Side chains at the interface of a minibinder and a HicB-like antitoxin

The target was a bacterial HicB-like antitoxin domain-containing protein, possibly just one domain of it: MMVNKFMMNLPITINHYTVILEPADEGGYTVTVPALPGCSTEGETFEEAIAMARDAIEGYLESLIKHGEPIPVENGHLITTSLEIKLPQWEKTILQPV

The starting design was a 90-residue minibinder: MTEAQRERLRQFMRRKVRIAKFFLSLARNARADGDEASKARLKKTFNRFLKSTRNRLARLVAMLGVEFRMADLEESREYLRLVEETKRLL

Structure prediction before any mutation:
Amino acid sequence: MMVNKFMMNLPITINHYTVILEPADEGGYTVTVPALPGCSTEGETFEEAIAMARDAIEGYLESLIKHGEPIPVENGHLITTSLEIKLPQWEKTILQPV
Amino acid sequence: MTEAQRERLRQFMRRKVRIAKFFLSLARNARADGDEASKARLKKTFNRFLKSTRNRLARLVAMLGVEFRMADLEESREYLRLVEETKRLL
Repeated sequence: MMVNKFMMNLPITINHYTVILEPADEGGYTVTVPALPGCSTEGETFEEAIAMARDAIEGYLESLIKHGEPIPVENGHLITTSLEIKLPQWEKTILQPV
Repeated sequence: MTEAQRERLRQFMRRKVRIAKFFLSLARNARADGDEASKARLKKTFNRFLKSTRNRLARLVAMLGVEFRMADLEESREYLRLVEETKRLL
């Protein structure tokens, strides 16, 4: 964790940010952070991806603080889930990987 | 190279472009602020990302069994431009 000299005289605030890790075919994980648009990174292992995510989030937030921009805050109600979607089997369906 | 193989490489490079854009934005902010400590920390993380990307690309190319050059895709050319600009700022 990085704390600059200006912030050492302030109370510590703890913010939580959800990270989403997507395994890649070539190995490793890509990380995105839903509450921080544009914040993205990756790591070779799960543990490295988490460490890289921490660094990325800290850099993102440090930049916002230095430029006087509001800090996005997760309200703690973020829920992730998955839905099973049935596709019609009678029609030609073209799936495009993303 | 088949269209399917090409698309897998394109998707890989799109992910790298997204991350490279993030590094560039941080590098621009650190340079504007004259924050040498942030630049040094960012440079370390950026260099790890570059090395990781090179290693992962090599693995993907090997898995696909293709010959690939960075000039072959718009996305890989964009990645190189973003990397060059980020290096200039750090």

The site on the target was largely acidic. Its strands and loops presented D25, E26, E42 and E44, while a helical stretch mixed M52, A56 and Y60 with further carboxylates, including D55 and E62. The binder lay against this surface with its first two helices.

All the structures and binding outcomes here came from prediction rather than measurement. Each design was made from the best one so far, called the reference, and compared with it. The starting design was the first reference, and all mutations were in the binder.

1. Q5E+Q11R changed two glutamines in helix 1. Q5 had no stable contact with the target, and Q11 only grazed target P97. Predicted affinity was about the same, and neither mutation was kept. E5 made no lasting contact, while R11 formed a salt bridge with target D25 that brought no evident gain in this pairing.

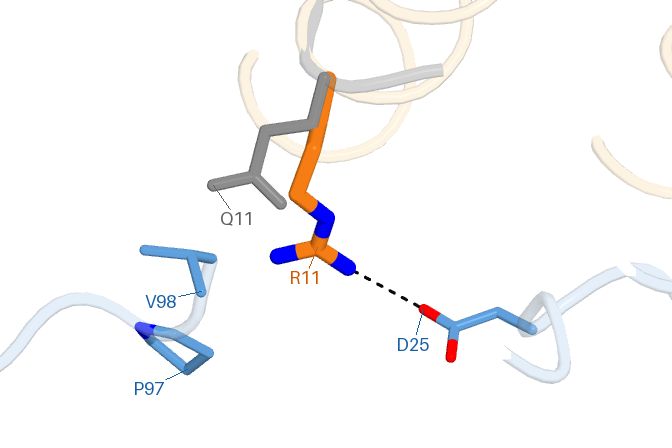
Q11R with target D25, P97 and V98, showing the old side chain in gray, the new one in orange and target residues in blue. The close-ups each come from a single predicted structure, whose polar contacts are dashed; only those that persist from model to model count as bonds in the text.

2. Q11E put an acid in place of the same glutamine beside target P97. This left predicted affinity essentially unchanged, and the reference stood. E11 found no consistent partner, suggesting a peripheral position that could accept either charge.

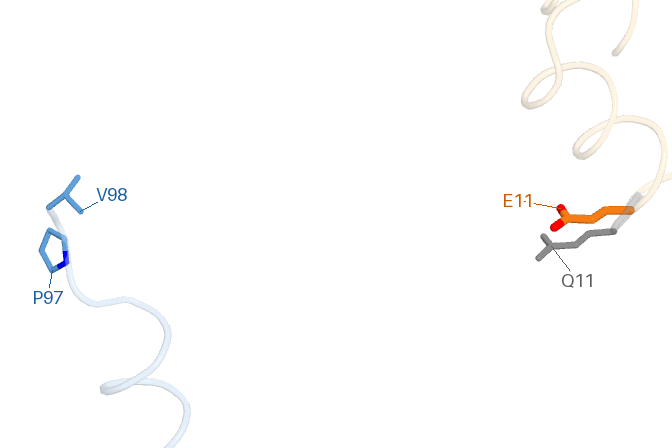
Q11E with target P97 and V98.

3. D33N removed the charge from an aspartate at the end of helix 1 that brushed target K66 and H67. Predicted affinity held level, so D33 stayed. The asparagine touched the same pair just as lightly, and the charge had probably contributed little.

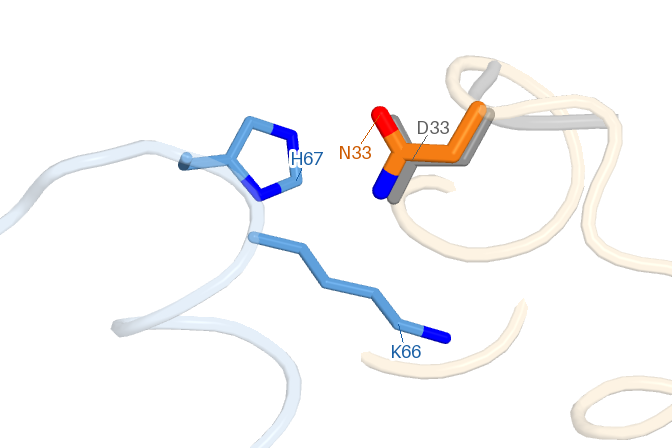
D33N beside target K66 and H67.

4. M63I replaced a helix 2 methionine that rested against target D25 and E26. The design matched the reference in predicted affinity and was set aside. The shorter, branched isoleucine hardly reached those residues, and binder T45 lost contact with target M52. Neither piece of packing seemed essential here.

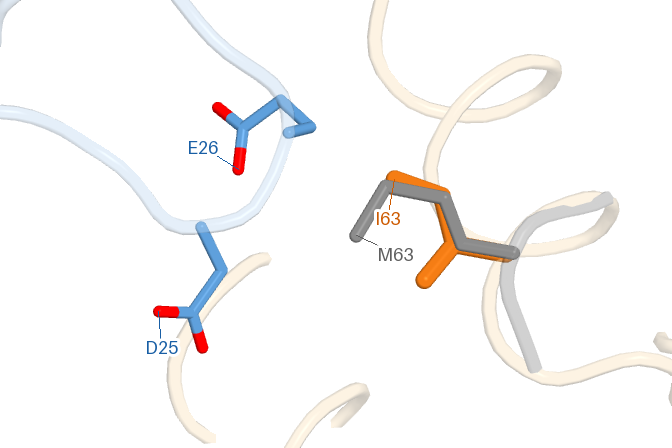
M63I near target D25 and E26.

5. S52Y put a tyrosine in helix 2, where serine had hydrogen-bonded to target E44. Predicted affinity was much higher, and this design became the reference. Y52 lay across target E42, G43, E44, E48 and M52, although binder R8 lost its salt bridge to target D25. The broad ring probably helped by covering a surface between the target's strand and helix that serine was too small to span.

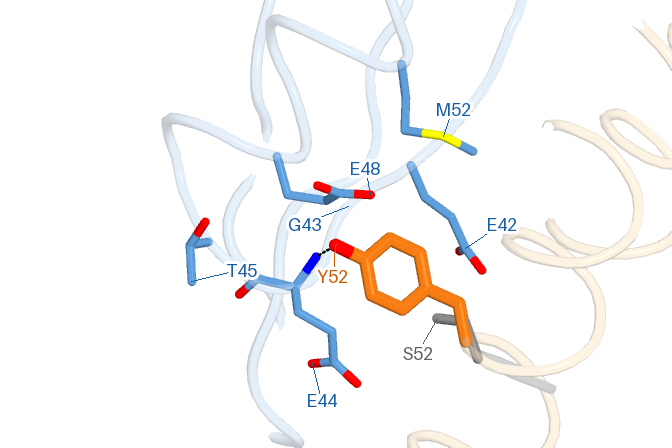
S52Y among target E42, G43, E44, T45, E48 and M52.

6. M63R introduced a positive charge where the helix 2 methionine met target D25 and E26. The result was a much lower predicted affinity, and M63 was retained. Arginine leaned on D25 alone and formed no salt bridge. Since isoleucine had given up most of the same packing without harm, the contacts did not explain this drop.

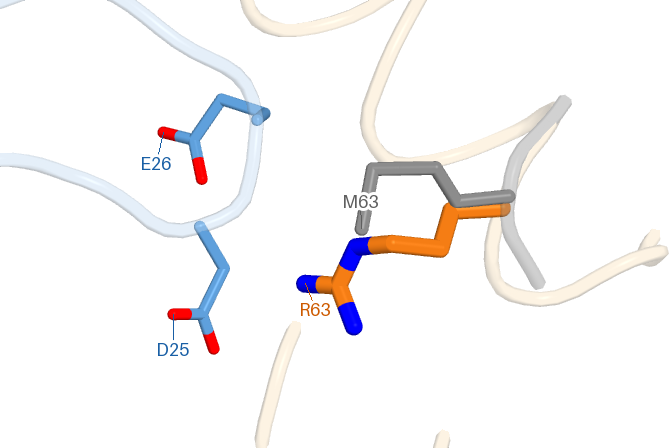
M63R near target D25 and E26.

7. F22Q exchanged a helix 1 phenylalanine, nestled against target G38, C39, A56 and Y60, for a polar amide. Predicted affinity came out far lower, and the mutation was dropped. The complex could not be modelled with confidence, so no contacts could be assigned to Q22. A flexible, polar side chain was presumably a poor substitute for a ring on this mostly nonpolar patch.

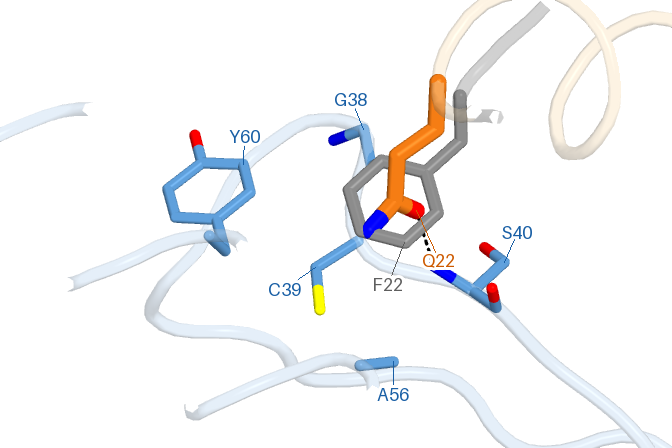
F22Q with target G38, C39, S40, A56 and Y60.

8. Y52F+L60I altered helix 2 twice, taking the hydroxyl from the tyrosine that covered target E42, G43, E44, E48 and M52, and reshaping a leucine that touched target E26. Together they gave much lower predicted affinity and were discarded. I60 still met E26, but F52 no longer reached E44 or M52. Binder T45 and T53 also lost hydrogen bonds to target D55 and E42, among other shifts. The hydroxyl may have helped seat the ring, but its effect could not be separated from that of L60I.

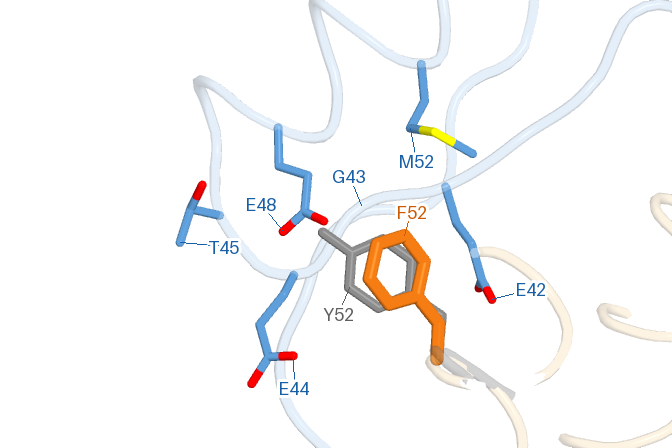
Y52F among target E42, G43, E44, T45, E48 and M52.

9. R41D reversed the charge of a helix 2 arginine that formed a salt bridge with target E62. Predicted affinity was far lower than for the reference, which kept its place. D41 had no stable partner, and several helix 1 contacts rearranged, with binder L26 leaving target G59. The likely cause was the loss of an attraction, compounded by placing a carboxylate opposite an acidic helix.

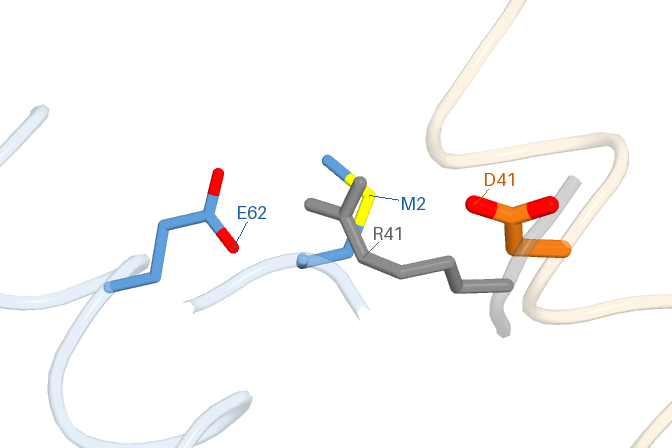
R41D with target M2 and E62.

10. Y52A cut the tyrosine spanning target E42, G43, E44, E48 and M52 back to a methyl group. This made predicted affinity much lower, so Y52 remained. Alanine made no sustained contact, and binder T45 and R48 lost their respective interactions with target D55 and M52. The tyrosine appeared both to supply packing and to steady its neighbors.

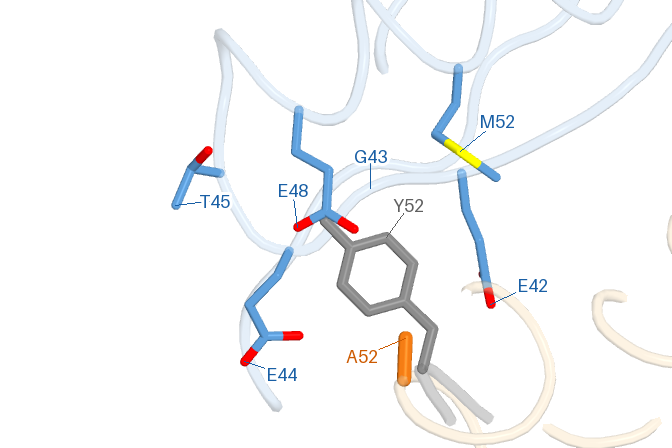
Y52A among target E42, G43, E44, T45, E48 and M52.

11. F23Y added a hydroxyl to a helix 1 phenylalanine that had no regular contact with the target. Much higher predicted affinity made this the new reference, carrying S52Y+F23Y. Y23 both hydrogen-bonded to target T41 and packed against it. The hydroxyl probably gave the ring the reach and polarity to engage the target's strand.

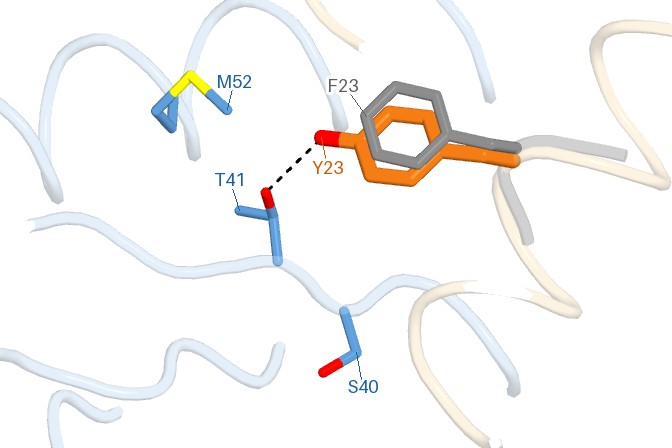
F23Y beside target S40, T41 and M52.

12. Y52S restored the original serine, now alongside Y23, in place of the ring lying over target E42, G43, E44, E48 and M52. Predicted affinity was lower, and the tyrosine was kept. S52 hydrogen-bonded to target E42 and E44, and binder R48 gained a salt bridge to target E48, but Y23 stopped packing against target T41. The added polar contacts apparently could not replace the ring's coverage.

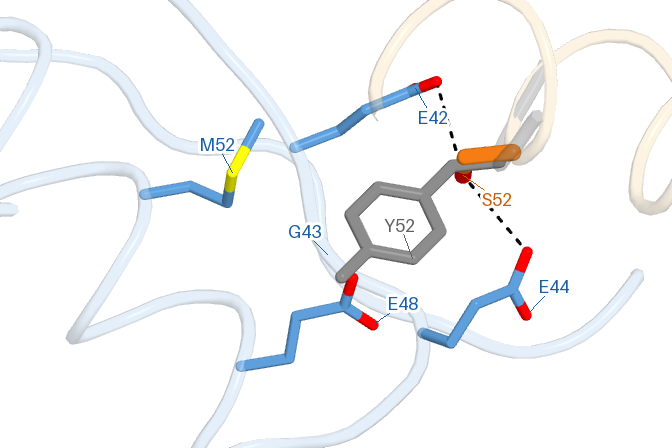
Y52S among target E42, G43, E44, E48 and M52.

13. R15E+S38M changed both helices. In the reference, R15 of helix 1 hydrogen-bonded to the backbone of target V98, and S38 of helix 2 to target E62 and K66. Predicted affinity was higher, and both mutations joined the reference. E15 packed against target T30 and hydrogen-bonded to it, despite the like charge of target E22 nearby, while M38 rested on E62. Binder D33 settled against target K66 and H67, and binder D35 no longer sat close to E62. New packing or relief of that repulsion might have helped, but neither mutation was tested alone.

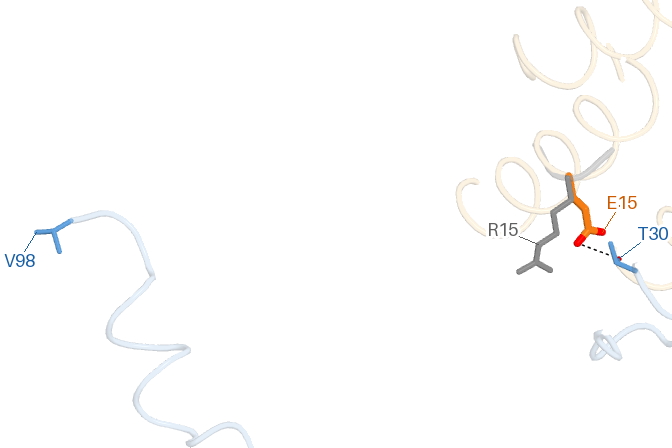
R15E with target T30 and V98.

14. R48K+T53A changed two helix 2 residues: an arginine lying against target M52, and a threonine with side-chain and backbone hydrogen bonds to target E42. There was no appreciable change in predicted affinity, and the pair was not carried forward. K48 still met M52, and A53 kept the backbone bond, suggesting that the threonine hydroxyl was dispensable in this setting.

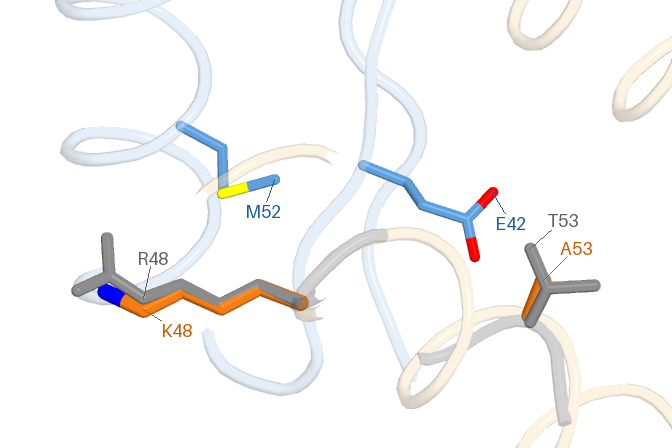
R48K+T53A with target E42 and M52.

15. F22T placed a small, branched residue where the helix 1 ring contacted target C39, A56 and Y60. The design had lower predicted affinity, and F22 stayed. T22 hydrogen-bonded to the backbone of target G38 and S40 and touched C39, but did not reach A56 or Y60. Although binder L26 picked up contact with Y60, the lost aromatic packing probably outweighed these gains.

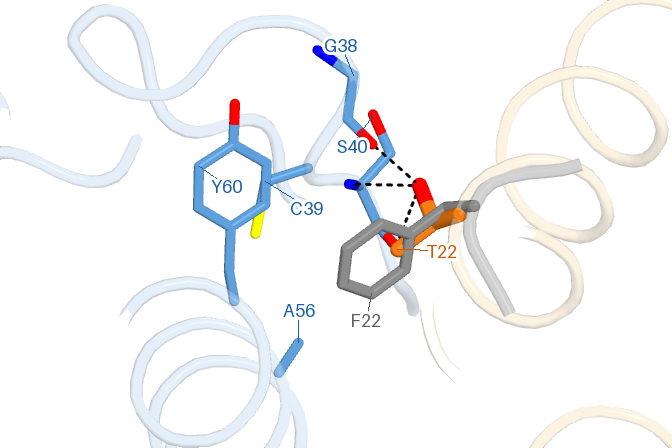
F22T with target G38, C39, S40, A56 and Y60.

16. R59K shortened a helix 2 arginine that lay against target E26, hydrogen-bonded to its backbone and formed a salt bridge with target E44. Predicted affinity was comparable, leaving the reference in place. Lysine only skimmed those residues, while binder N55 gained packing against E44 and binder R56 a hydrogen bond to the backbone of target Y29. These adjustments, or the retained charge, may have compensated.

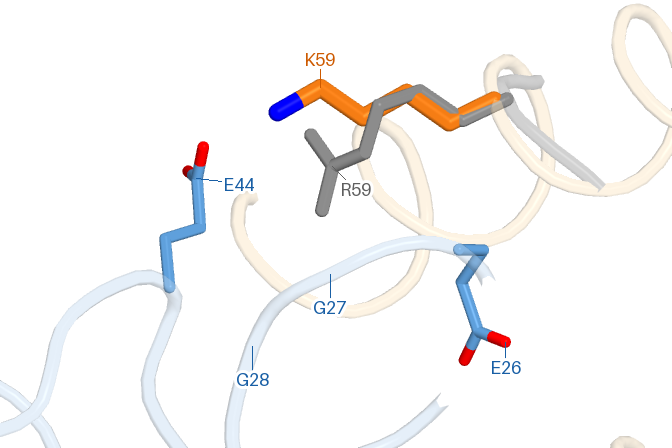
R59K near target E26, G27, G28 and E44.

17. R41K substituted lysine for the helix 2 arginine, which by now formed salt bridges with target D55, E58 and E62 and a hydrogen bond to the D55 backbone. Predicted affinity scarcely moved, and R41 was retained. K41 kept only the bridge to E58. Set beside R41D, this suggested that the sign of the charge mattered more than the exact network.

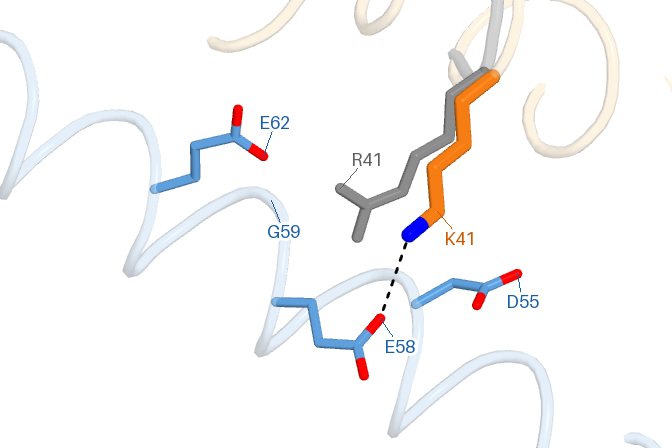
R41K with target D55, E58, G59 and E62.

18. L26M lengthened a helix 1 side chain that sat against target G59. With predicted affinity about equal, the reference was unchanged. M26 reached target Y60 as well as G59, but either hydrophobic residue seemed sufficient to cover the surface left open by the glycine.

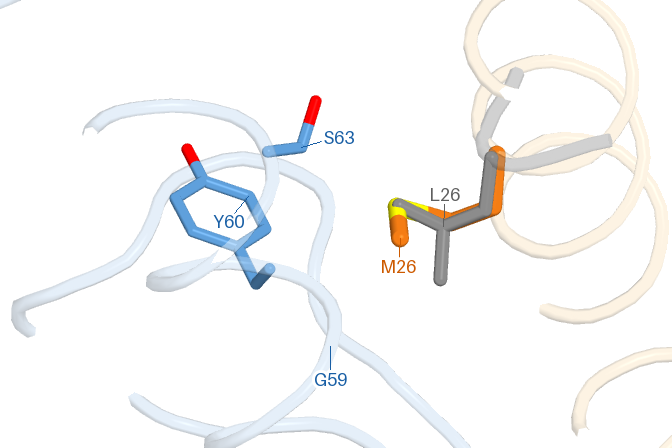
L26M beside target G59, Y60 and S63.

19. R18H replaced a helix 1 arginine that had no persistent target contact in the reference. Predicted affinity remained similar, and the mutation was not adopted. Histidine made only glancing contact with target G38 and S40, so this position probably carried little of the interface.

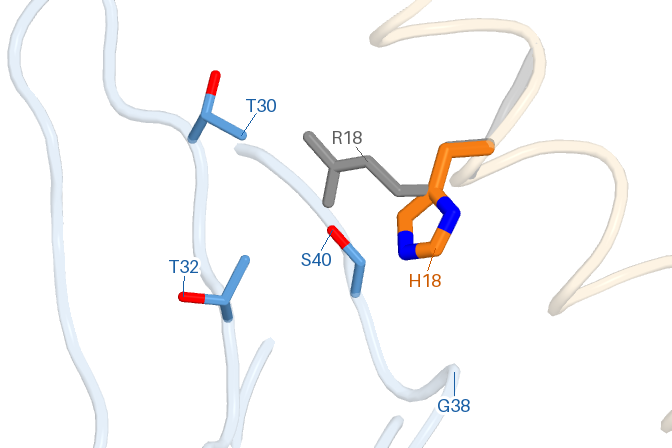
R18H with target T30, T32, G38 and S40.

The best design overall was design 13, which carried R15E+F23Y+S38M+S52Y. Its predicted affinity was much higher than that of the start, and its interface was modelled with confidence.

Its sequence was: MTEAQRERLRQFMREKVRIAKFYLSLARNARADGDEAMKARLKKTFNRFLKYTRNRLARLVAMLGVEFRMADLEESREYLRLVEETKRLL

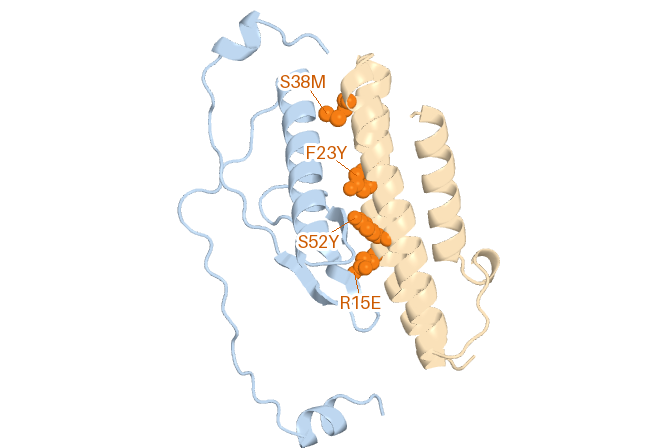
The whole final complex, with the target in pale blue, the binder in pale orange and the side chains that differ from the start as orange spheres.

Against this target, the predictions favored three aromatic anchors on the binder. Position 22 did best with phenylalanine against target C39, A56 and Y60. Position 23 preferred tyrosine, whose hydroxyl could engage target T41. Position 52 also preferred tyrosine, stretching from target E42 to M52. Small or polar nonaromatic replacements at 22 and 52 lowered predicted affinity even when they added hydrogen bonds.

Around those anchors, the preferred charge depended on the position. Binder position 41 suited arginine or lysine facing the target's acidic helix, and position 63 suited methionine or isoleucine despite its acidic neighbors. Glutamate at 15 and methionine at 38 were favored as a pair. Binder K16, I19, F49 and R56 all contacted target E42 but were never varied, while positions 5, 11, 18, 26, 33, 48, 53 and 59 tolerated the substitutions tried. The predictions argued against removing the rings at 22 or 52, placing aspartate at 41 or arginine at 63, and combining Y52F with L60I.